The starting design was a nanobody of 125 residues, and the model found no reliable way to seat it on its target, an alkyl hydroperoxide reductase from Alteromonadaceae. Every structure and every change in binding described here was computed, and none was measured.

The target sequence was: MQNVKVKAGDIFPQIQVATEDGRLISLVDVESQVAKARRTLVIVYRGQHCPICLNYLNELELFTSRFEALDIDVVAVSADNKSQLQQFKVKGLNTSFPILLELQVEDMKRLGLYISEPTSDSETDHLFAEPGLFLVNSSGEMSIVEIANAPFIRPNIEQFVSGMKYVIENNYPIRGTHGY

The starting nanobody was: QVQLVESGGGVVQPGRSLRLSCAASGSTSSLYTMGWYRQAPGKQRELVASIITASGSTNYADSVKGRFTISRDNSKNTMYLQMNSLKPEDTAVYYCYALNMFYPDESDKDASFYWGQGTQVTVSS

The two are predicted to dock like this:
């Protein structure tokens, strides 16, 4: 399989994911976002088998009031199912933002994510995405994109939220839009 | 393998201070994050503070910001939580934790997170 680099500024694709209670929803509801003039921070994480992901999501929770002050909704998503999310909660996951489930491999490809096979049965039982971060602005455009192939390569949350405050307050343009 | 031992819990009056310690031993070179969770009766365990071992970068829950300070003494492999201006809502069992960076190399989930036994902190008049 070949990864295709997403273009900053493109509209976030229509991606269906599962809620914890089993409903299928759009990962980002662009129409609702436009109507409410809000942004969505999409955090793609590896799954419940990833202890660095657990720490990152719990740390992200410490910043929810600052994201709300910027009118940014936070969601996290992985390829895990409901049972695996329950295991993650037992390990100490404690977040107020939605943790969405069953991100499909085809949608990982559409987002340009790195995709890993488990190294053993004890790691996990399915293909999973390596870390990704997408900030989807109120027009539905991917205004910030970070795609990594290691669990310890993630944006520093304080730096990210401070940077987003600058971007919003100054109408800083989307960068990295030159196609190739 | 990593072992974590907490100390410093106790019963104190509101407004007073406590300092928790967490001594780490064993294969500590692979640890990425250390920190403190707490669990009040009938509630889920919640993250209180964390520190990145390499950079010293810290994070705090809003409920403790400005009152609690996490720090680490690398020479003793000991992490501290200085808890000032304690309130009744700080009453909980406090758990030291440590996170291993290389989860797959540790073979299973028991090697991913290391937890102490917990130390009780009670804030009451």
């Amino acid at each position: 399989m070949q990864n295709v680099k997403v273009k900053a500024g493109d509209i976030f694709p229509q991606i269906q994911v599962a809620t914890e209670d089993g409903r299928l929803i759009s990962l980002v509801d662009v129409e609702s976002q436009v109507a409410k003039a809000r942004r969505t921070l999409v955090i793609v994480y590896r799954g419940q088998h990833c202890p660095i992901c657990l720490n990152y999501l719990n740390e992200l929770e410490l910043f929810t009031s600052r994201f709300e002050a910027l009118d940014i909704d936070v969601v996290a998503v992985s390829a895990d199912n409901k049972s695996q999310l329950q295991q993650f909660k037992v390990k100490g996951l404690n977040t107020s933002f939605p943790i969405l489930l069953e991100l499909q491999v085809e949608d990982m490809k559409r987002l340009g994510l790195y995709i890993s096979e488990p190294t053993s049965d004890s790691e996990t039982d399915h293909l999973f995405a390596e870390p990704g971060l997408f900030l989807v602005n109120s027009s539905g455009e991917m205004s910030i994109v970070e795609i990594a192939n290691a669990p310890f390569i993630r944006p520093n949350i304080e730096q990210f939220v401070s940077g987003m405050k600058y971007v919003i307050e100054n109408n800083y343009p989307i960068r990295g839009t030159h196609g190739y | 393998q990593v072992q974590l031992v907490e100390s410093g819990g106790g019963v104190v009056q509101p407004g007073r201070s406590l300092r928790l310690s967490c001594a780490a031993s064993g294969s500590t070179s692979s640890l990425y994050t250390m920190g403190w969770y707490r669990q009040a009766p009938g509630k889920q365990r919640e993250l209180v503070a964390s520190i990145i071992t390499a950079s010293g970068s810290t994070n705090y829950a809003d409920s403790v910001k400005g009152r609690f300070t996490i720090s680490r003494d690398n020479s003793k492999n000991t992490m501290y939580l200085q808890m000032n201006s304690l309130k009744p809502e700080d009453t909980a069992v406090y758990y030291c934790y440590a996170l291993n960076m290389f989860y797959p190399d540790e073979s299973d989930k028991d090697a991913s997170f290391y937890w102490g036994q917990g130390t009780q902190v009670t804030v009451s008049s």

Residues are numbered sequentially along each chain, without an antibody numbering scheme. Each step altered the best design so far, called the template, and was compared with it.

The first step combined S50M in the binder's CDR2 with A111F in CDR3, and relative to the start, the pair made the predicted interaction stronger. The nanobody now had a defined pose, with Met50 lying against the target's Glu59, while Phe111 made no consistent contact. Methionine can cover the nonpolar stem of a glutamate, but neither substitution could be credited alone. Both were carried into the template.

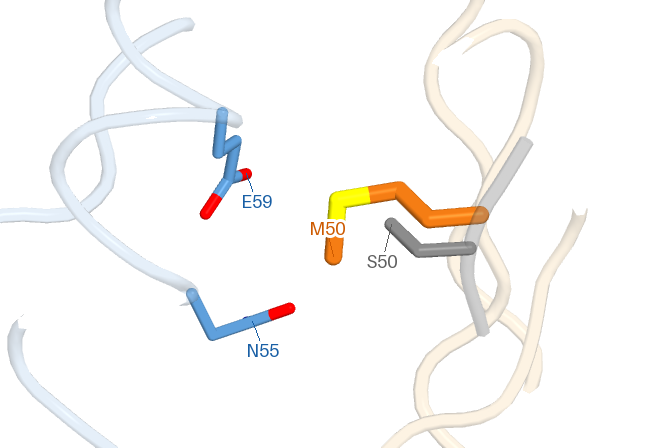
The S50M substitution near Asn55 and Glu59, with the old side chain in gray, the new one in orange and the target's residues in blue. These views use one predicted model apiece and draw its polar contacts as dashes; the text counts only contacts that most of the models share.

With M50D and L99Y together, the binder was expected to bind much less tightly. In the template, Met50 met the target's Glu59, and Leu99 in CDR3 rested on the target's Pro51, Ile52 and Asn55. The variant had no dependable pose. Aspartate might have repelled Glu59, or tyrosine might have crowded the leucine's site, and the two effects could not be separated.

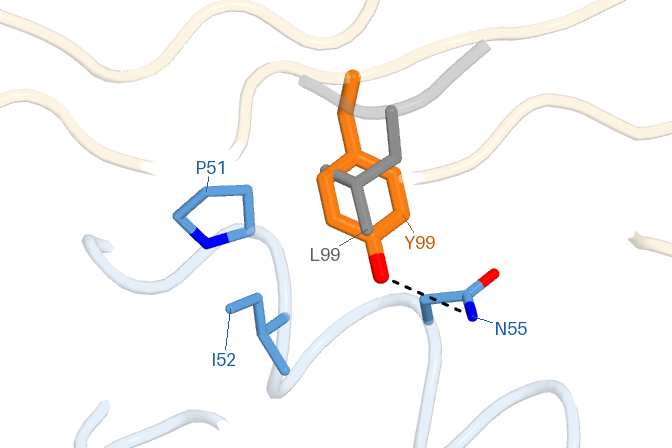
The L99Y substitution beside the target's Pro51, Ile52 and Asn55.

Next came L99T, and predicted binding went down against the template. The leucine's contacts with the target's Pro51, Ile52 and Asn55 gave way to an uncertain pose. Threonine is shorter and more polar, and probably covered this largely hydrophobic patch less well.

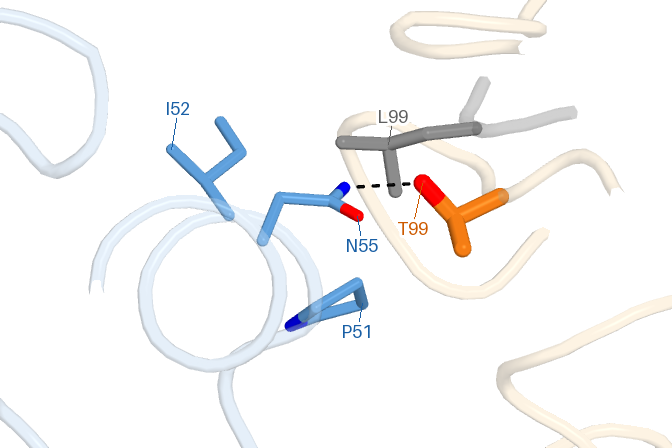
The L99T substitution, with the target's Pro51, Ile52 and Asn55.

The L99N variant was predicted to lose a great deal of affinity. Again the model could not settle on a placement. Asparagine is close to leucine in size and shape, which suggested that the target's Pro51 and Ile52 needed a nonpolar partner as well as one that fitted.

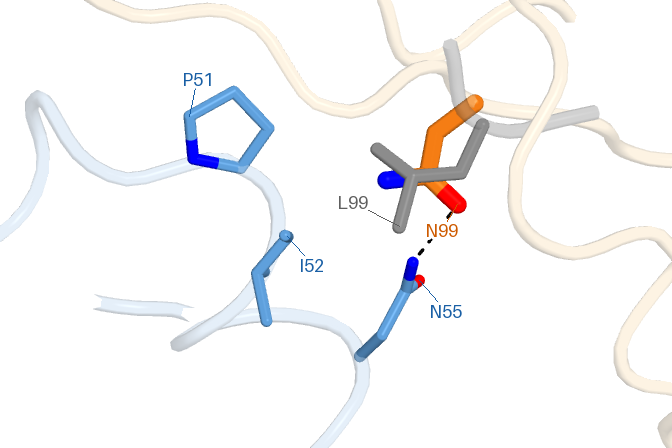
The L99N substitution at the target's Pro51, Ile52 and Asn55.

Relative to the template, Y97E made the modelled interaction weaker. Tyr97, at the base of CDR3, had formed a hydrogen bond with the target's Asn55, which the glutamate only grazed. The binder's Thr33 gained a hydrogen bond to Asn55 and its Met101 reached the target's Phe152, but these did not compensate. Tyrosine's long, rigid ring probably held its hydroxyl where the bond could form.

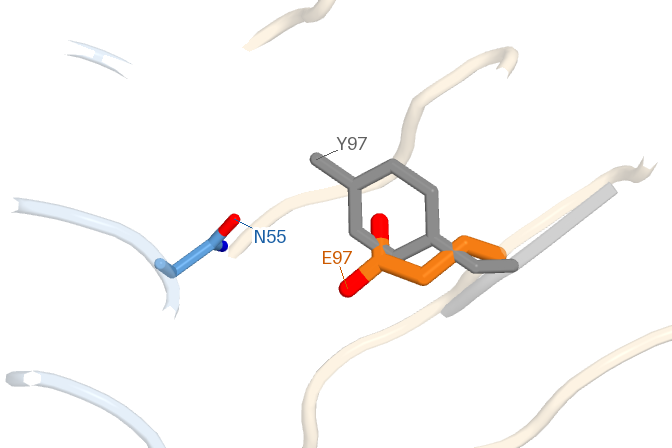
The Y97E substitution near the target's Asn55.

With I52Y in CDR2, the binder was expected to bind much more tightly. The binder's Ile52 had made no lasting contact, whereas Tyr52 both lay against the target's Glu59 and formed a hydrogen bond with it. Tyrosine suits a glutamate, offering a ring to its stem and a hydroxyl to its carboxylate.

The pose also shifted. The binder's Tyr32 met the target's Ile52, Thr33 bonded to the target's Asn55, and Phe111 settled on the target's Pro51, which the binder's Tyr103 left. The gain therefore probably reflected a better seating of the whole binder. This variant became the template.

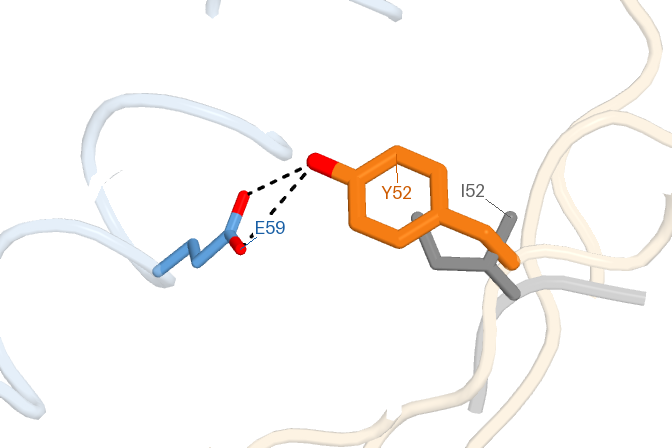
The binder's I52Y substitution beside the target's Glu59.

L99K followed, and predicted binding fell sharply. Lys99 stayed against the target's Asn55, formed a hydrogen bond with it and made a salt bridge to Glu59, but gave up Pro51 and Ile52. In the shifted pose, the binder's Thr33 switched its hydrogen bond from Asn55 to Glu59, and its Tyr37 engaged the target's Asn55 and Asn58. The binder also lost the Tyr52 bond to Glu59 and the Tyr32 contact with the target's Ile52. The new polar interactions were apparently a poor trade for hydrophobic cover and the earlier seating.

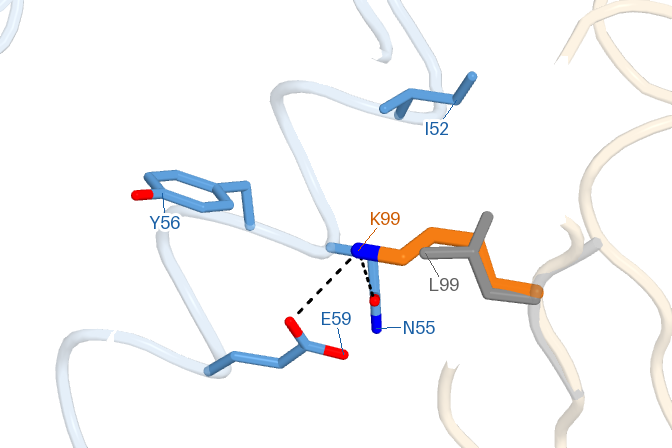
The L99K substitution near the target's Ile52, Asn55, Tyr56 and Glu59, with the old binder laid onto the new pose.

The M50R variant was predicted to lose much of its affinity. Met50 had rested against the target's Glu59, and with arginine no reliable pose emerged. An opposite charge nearby does not guarantee a useful salt bridge, and the large, strongly hydrated guanidinium group may have been hard to accommodate.

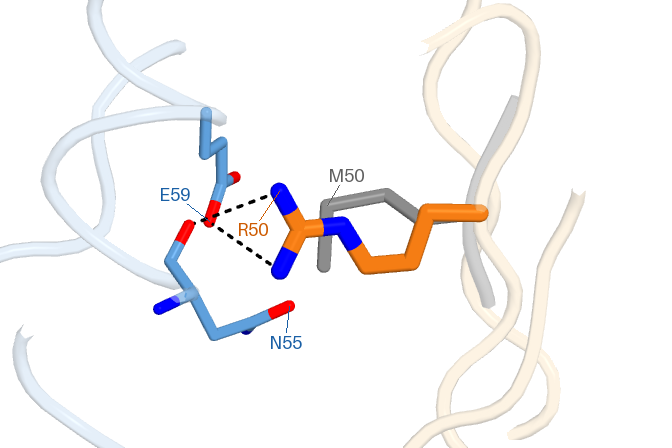
The M50R substitution near the target's Asn55 and Glu59.

Relative to the template, M50Y made the computed interaction far weaker. The methionine's contact with the target's Glu59 again gave way to an undefined pose. Tyrosine had suited that same glutamate from binder position 52, but position 50 seemed to need a slender, flexible, nonpolar chain.

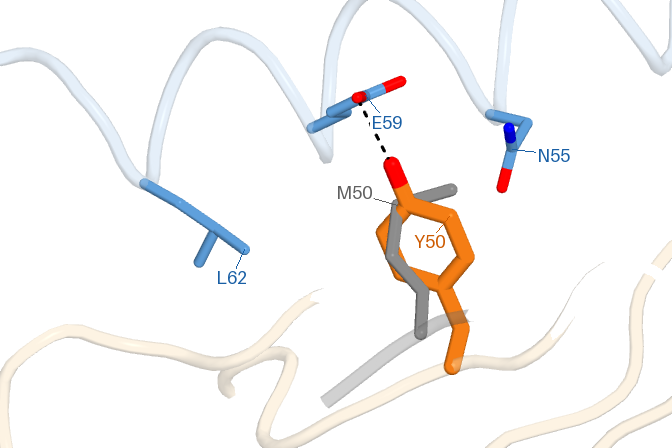
The M50Y substitution, with the target's Asn55, Glu59 and Leu62.

With S112F in CDR3, the binder was expected to bind less tightly. Ser112 had only brushed the target's Pro51, whereas Phe112 spread across His49, Cys50, Pro51, Leu54, Phe88 and Lys91. The pose moved, however, and the binder lost the contacts of Phe111 with the target's Pro51 and of framework Gln44 with the target's Asn94. The ring may have won its place by displacing the rest of the binder.

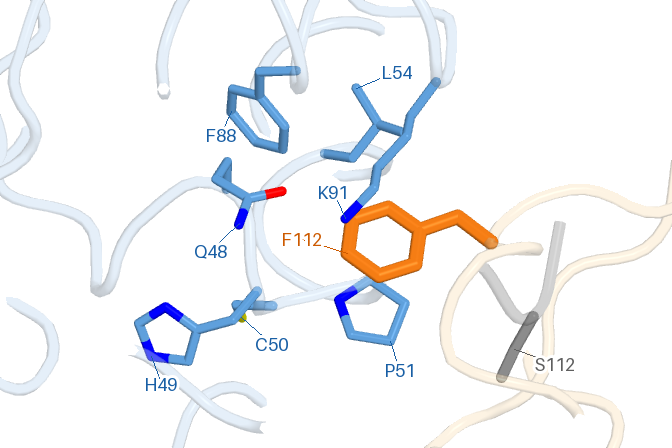
The S112F substitution among the target's His49, Cys50, Pro51, Leu54, Phe88 and Lys91, with the old binder laid onto the new pose.

Then came Y97K, and predicted binding dropped far below the template's. The tyrosine's hydrogen bond to the target's Asn55 disappeared, the lysine scarcely reached the target's Leu54, and the binder's Gln44 lost the target's Asn94. Neither charge had now replaced Tyr97, consistent with a need for its particular reach and hydrogen bond.

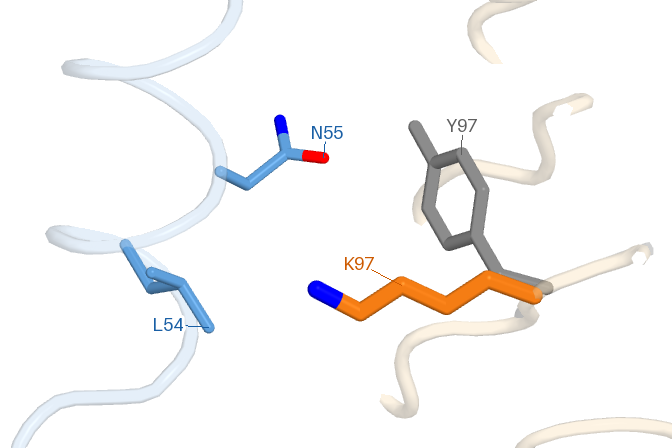
The Y97K substitution near the target's Leu54 and Asn55.

The F111V variant was predicted to keep roughly the template's affinity. Phe111 had by now come to lie on the target's Cys50, Pro51, Leu54 and Lys91, while valine held no persistent contact. The contacts did not explain the tolerance, although it suggested that the ring contributed little in this pose. The template retained Phe111.

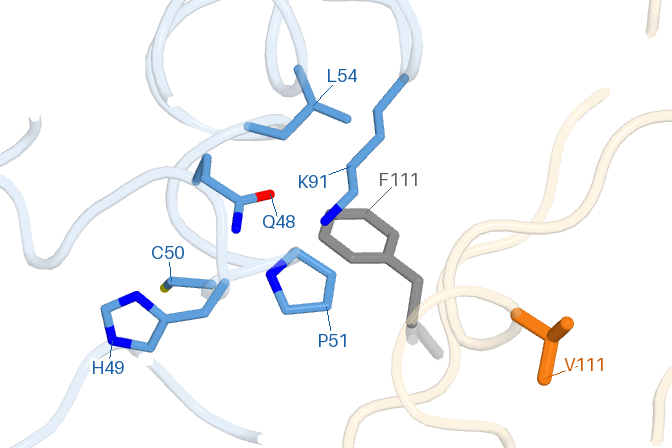
The F111V substitution near the target's Cys50, Pro51, Leu54 and Lys91.

Relative to the template, Y97I together with F113Y made the predicted interaction weaker. Ile97 could not reproduce the hydrogen bond to the target's Asn55 and made no stable contact. Phe113 in CDR3 had covered the target's Pro51, Leu54 and Asn55; Tyr113 kept Leu54 and added a hydrogen bond to Asn58. The binder's Tyr103 returned to Pro51, but its Leu99 left the target's Ile52 and its Gln44 left Asn94. Losing Tyr97 was a plausible cause, given the earlier steps, though neither substitution was tested alone.

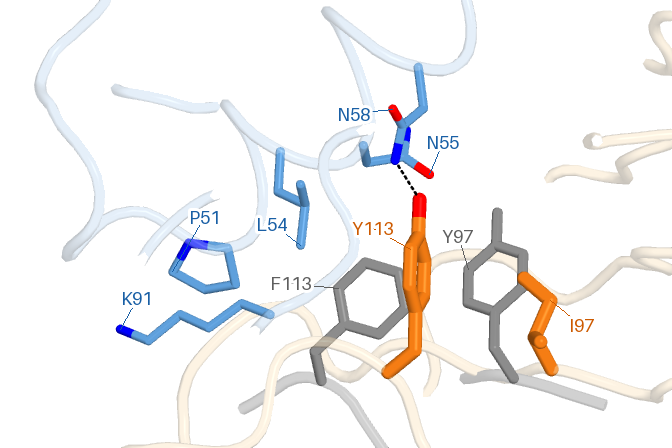
The Y97I and F113Y substitutions, with the target's Pro51, Leu54, Asn55, Asn58 and Lys91.

With Y52T, the binder was expected to bind less tightly. Threonine kept a hydroxyl but lost both the hydrogen bond and the close contact with the target's Glu59, presumably because it was too short. The binder's Tyr32, Thr33 and Gln44 also lost their links to the target's Ile52, Asn55 and Asn94, respectively. Tyr52 appeared to steady contacts well beyond its own.

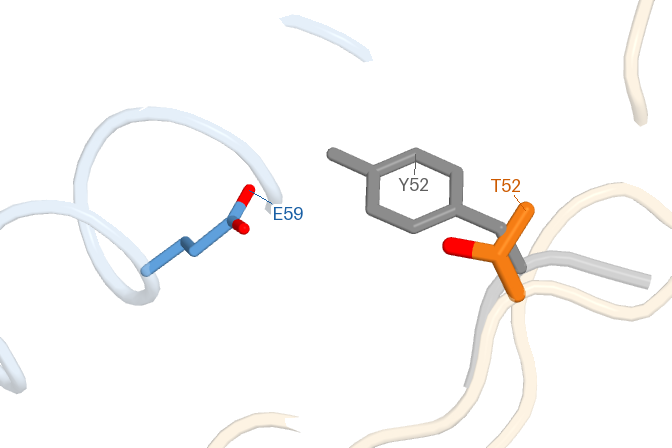
The Y52T substitution near the target's Glu59.

F113L came next, and predicted binding stayed about level with the template. Leucine gave up the target's Pro51 and Asn55 but still lay against Leu54. A smaller hydrophobic side chain thus seemed sufficient here, perhaps because Leu54 was the contact that mattered. Phe113 stayed in the template.

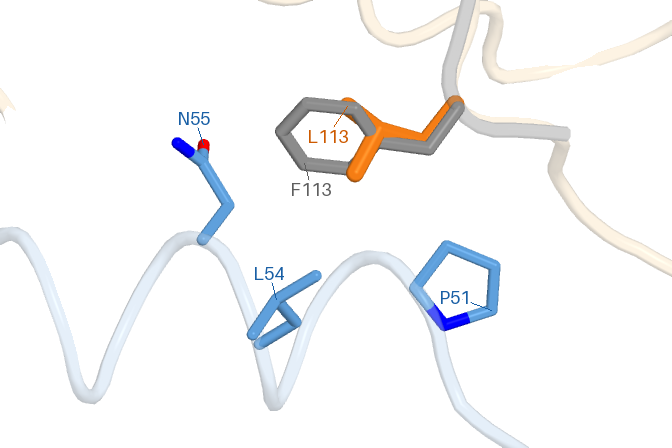
The F113L substitution beside the target's Pro51, Leu54 and Asn55.

The variant carrying Y52I and L99F was predicted to lose affinity heavily. Phe99 touched the target's Pro51, Ile52 and Asn55, as leucine had, but the binder's restored Ile52 no longer engaged Glu59. The pose shifted, breaking the contact of the binder's Tyr32 with the target's Ile52 and the hydrogen bonds from the binder's Thr33 and Asn59 to the target's Asn55 and Glu59. Undoing the earlier gain at position 52 could account for much of this, so the effect of Phe99 remained unclear.

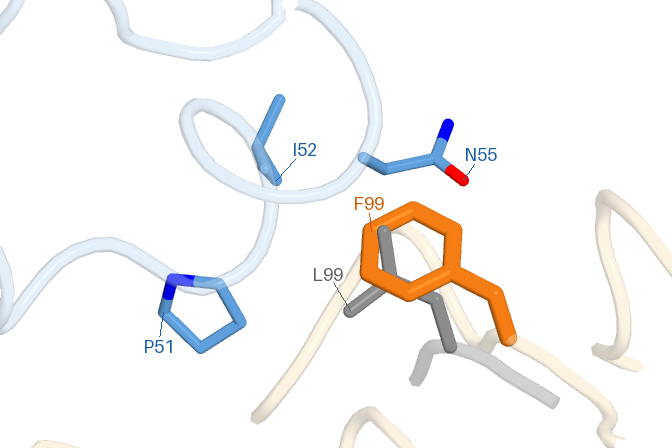
The L99F substitution at the target's Pro51, Ile52 and Asn55.

Relative to the template, D105E in CDR3 made the predicted interaction stronger. Neither the aspartate nor the slightly longer glutamate made a consistent contact with the target, so the contacts offered no explanation. An indirect effect on the loop was possible. The substitution was kept.

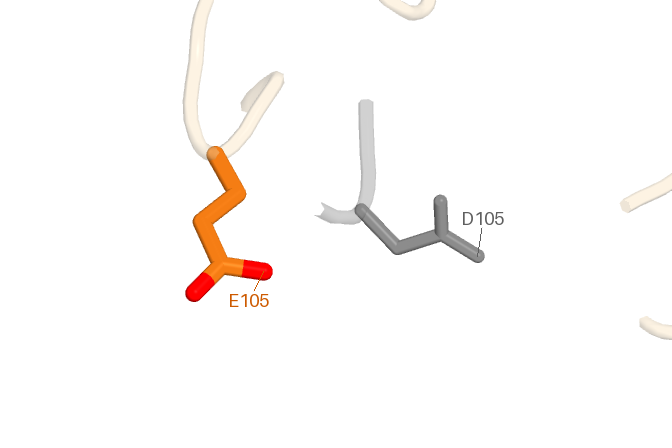
The D105E substitution, with the old binder laid onto the new pose and no target residue close enough to be drawn.

That variant was the best design overall. It carried S50M, I52Y, D105E and A111F, had a confidently modelled interface, and was predicted to bind far better than the start.

Its sequence was: QVQLVESGGGVVQPGRSLRLSCAASGSTSSLYTMGWYRQAPGKQRELVAMIYTASGSTNYADSVKGRFTISRDNSKNTMYLQMNSLKPEDTAVYYCYALNMFYPEESDKDFSFYWGQGTQVTVSS

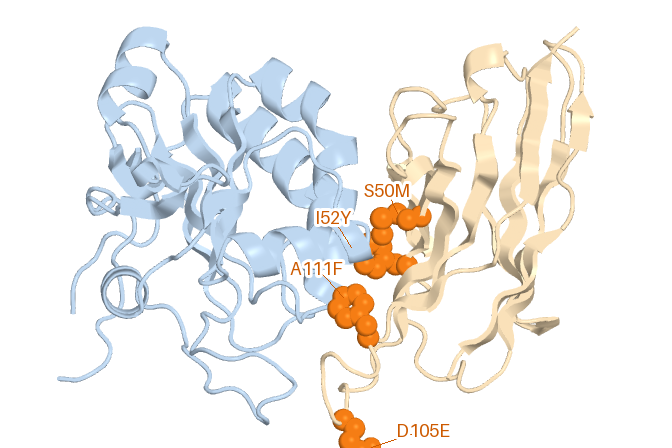
The whole final complex, with the target in pale blue, the binder in pale orange and the side chains that differ from the start as orange spheres.

The final binder lay mainly along the target's helical surface from Pro51 to Ser65. At its edges, the binder's Gln44 and Arg45 reached the loop residue Asn94, and its Met101 reached Phe152.

The predictions favored hydrophobic cover for the target's Pro51, Ile52 and Leu54. Leucine was the best residue tried at binder position 99, while position 113 accepted phenylalanine or leucine and position 111 phenylalanine or valine. For the target's Asn55, they favored neutral hydrogen-bonding partners, supplied by Tyr97 and Thr33. Around the target's Glu59, they favored tyrosine at binder position 52 and a flexible methionine at 50, which also touched Leu62. They preferred glutamate to aspartate at 105, for no evident structural reason.

The choices the predictions disfavored were polar or charged residues at binder position 99, either charge at 97, arginine or tyrosine at 50, short side chains at 52 and a bulky ring at 112. Added contacts, even a salt bridge, did not help when they came at the cost of this arrangement.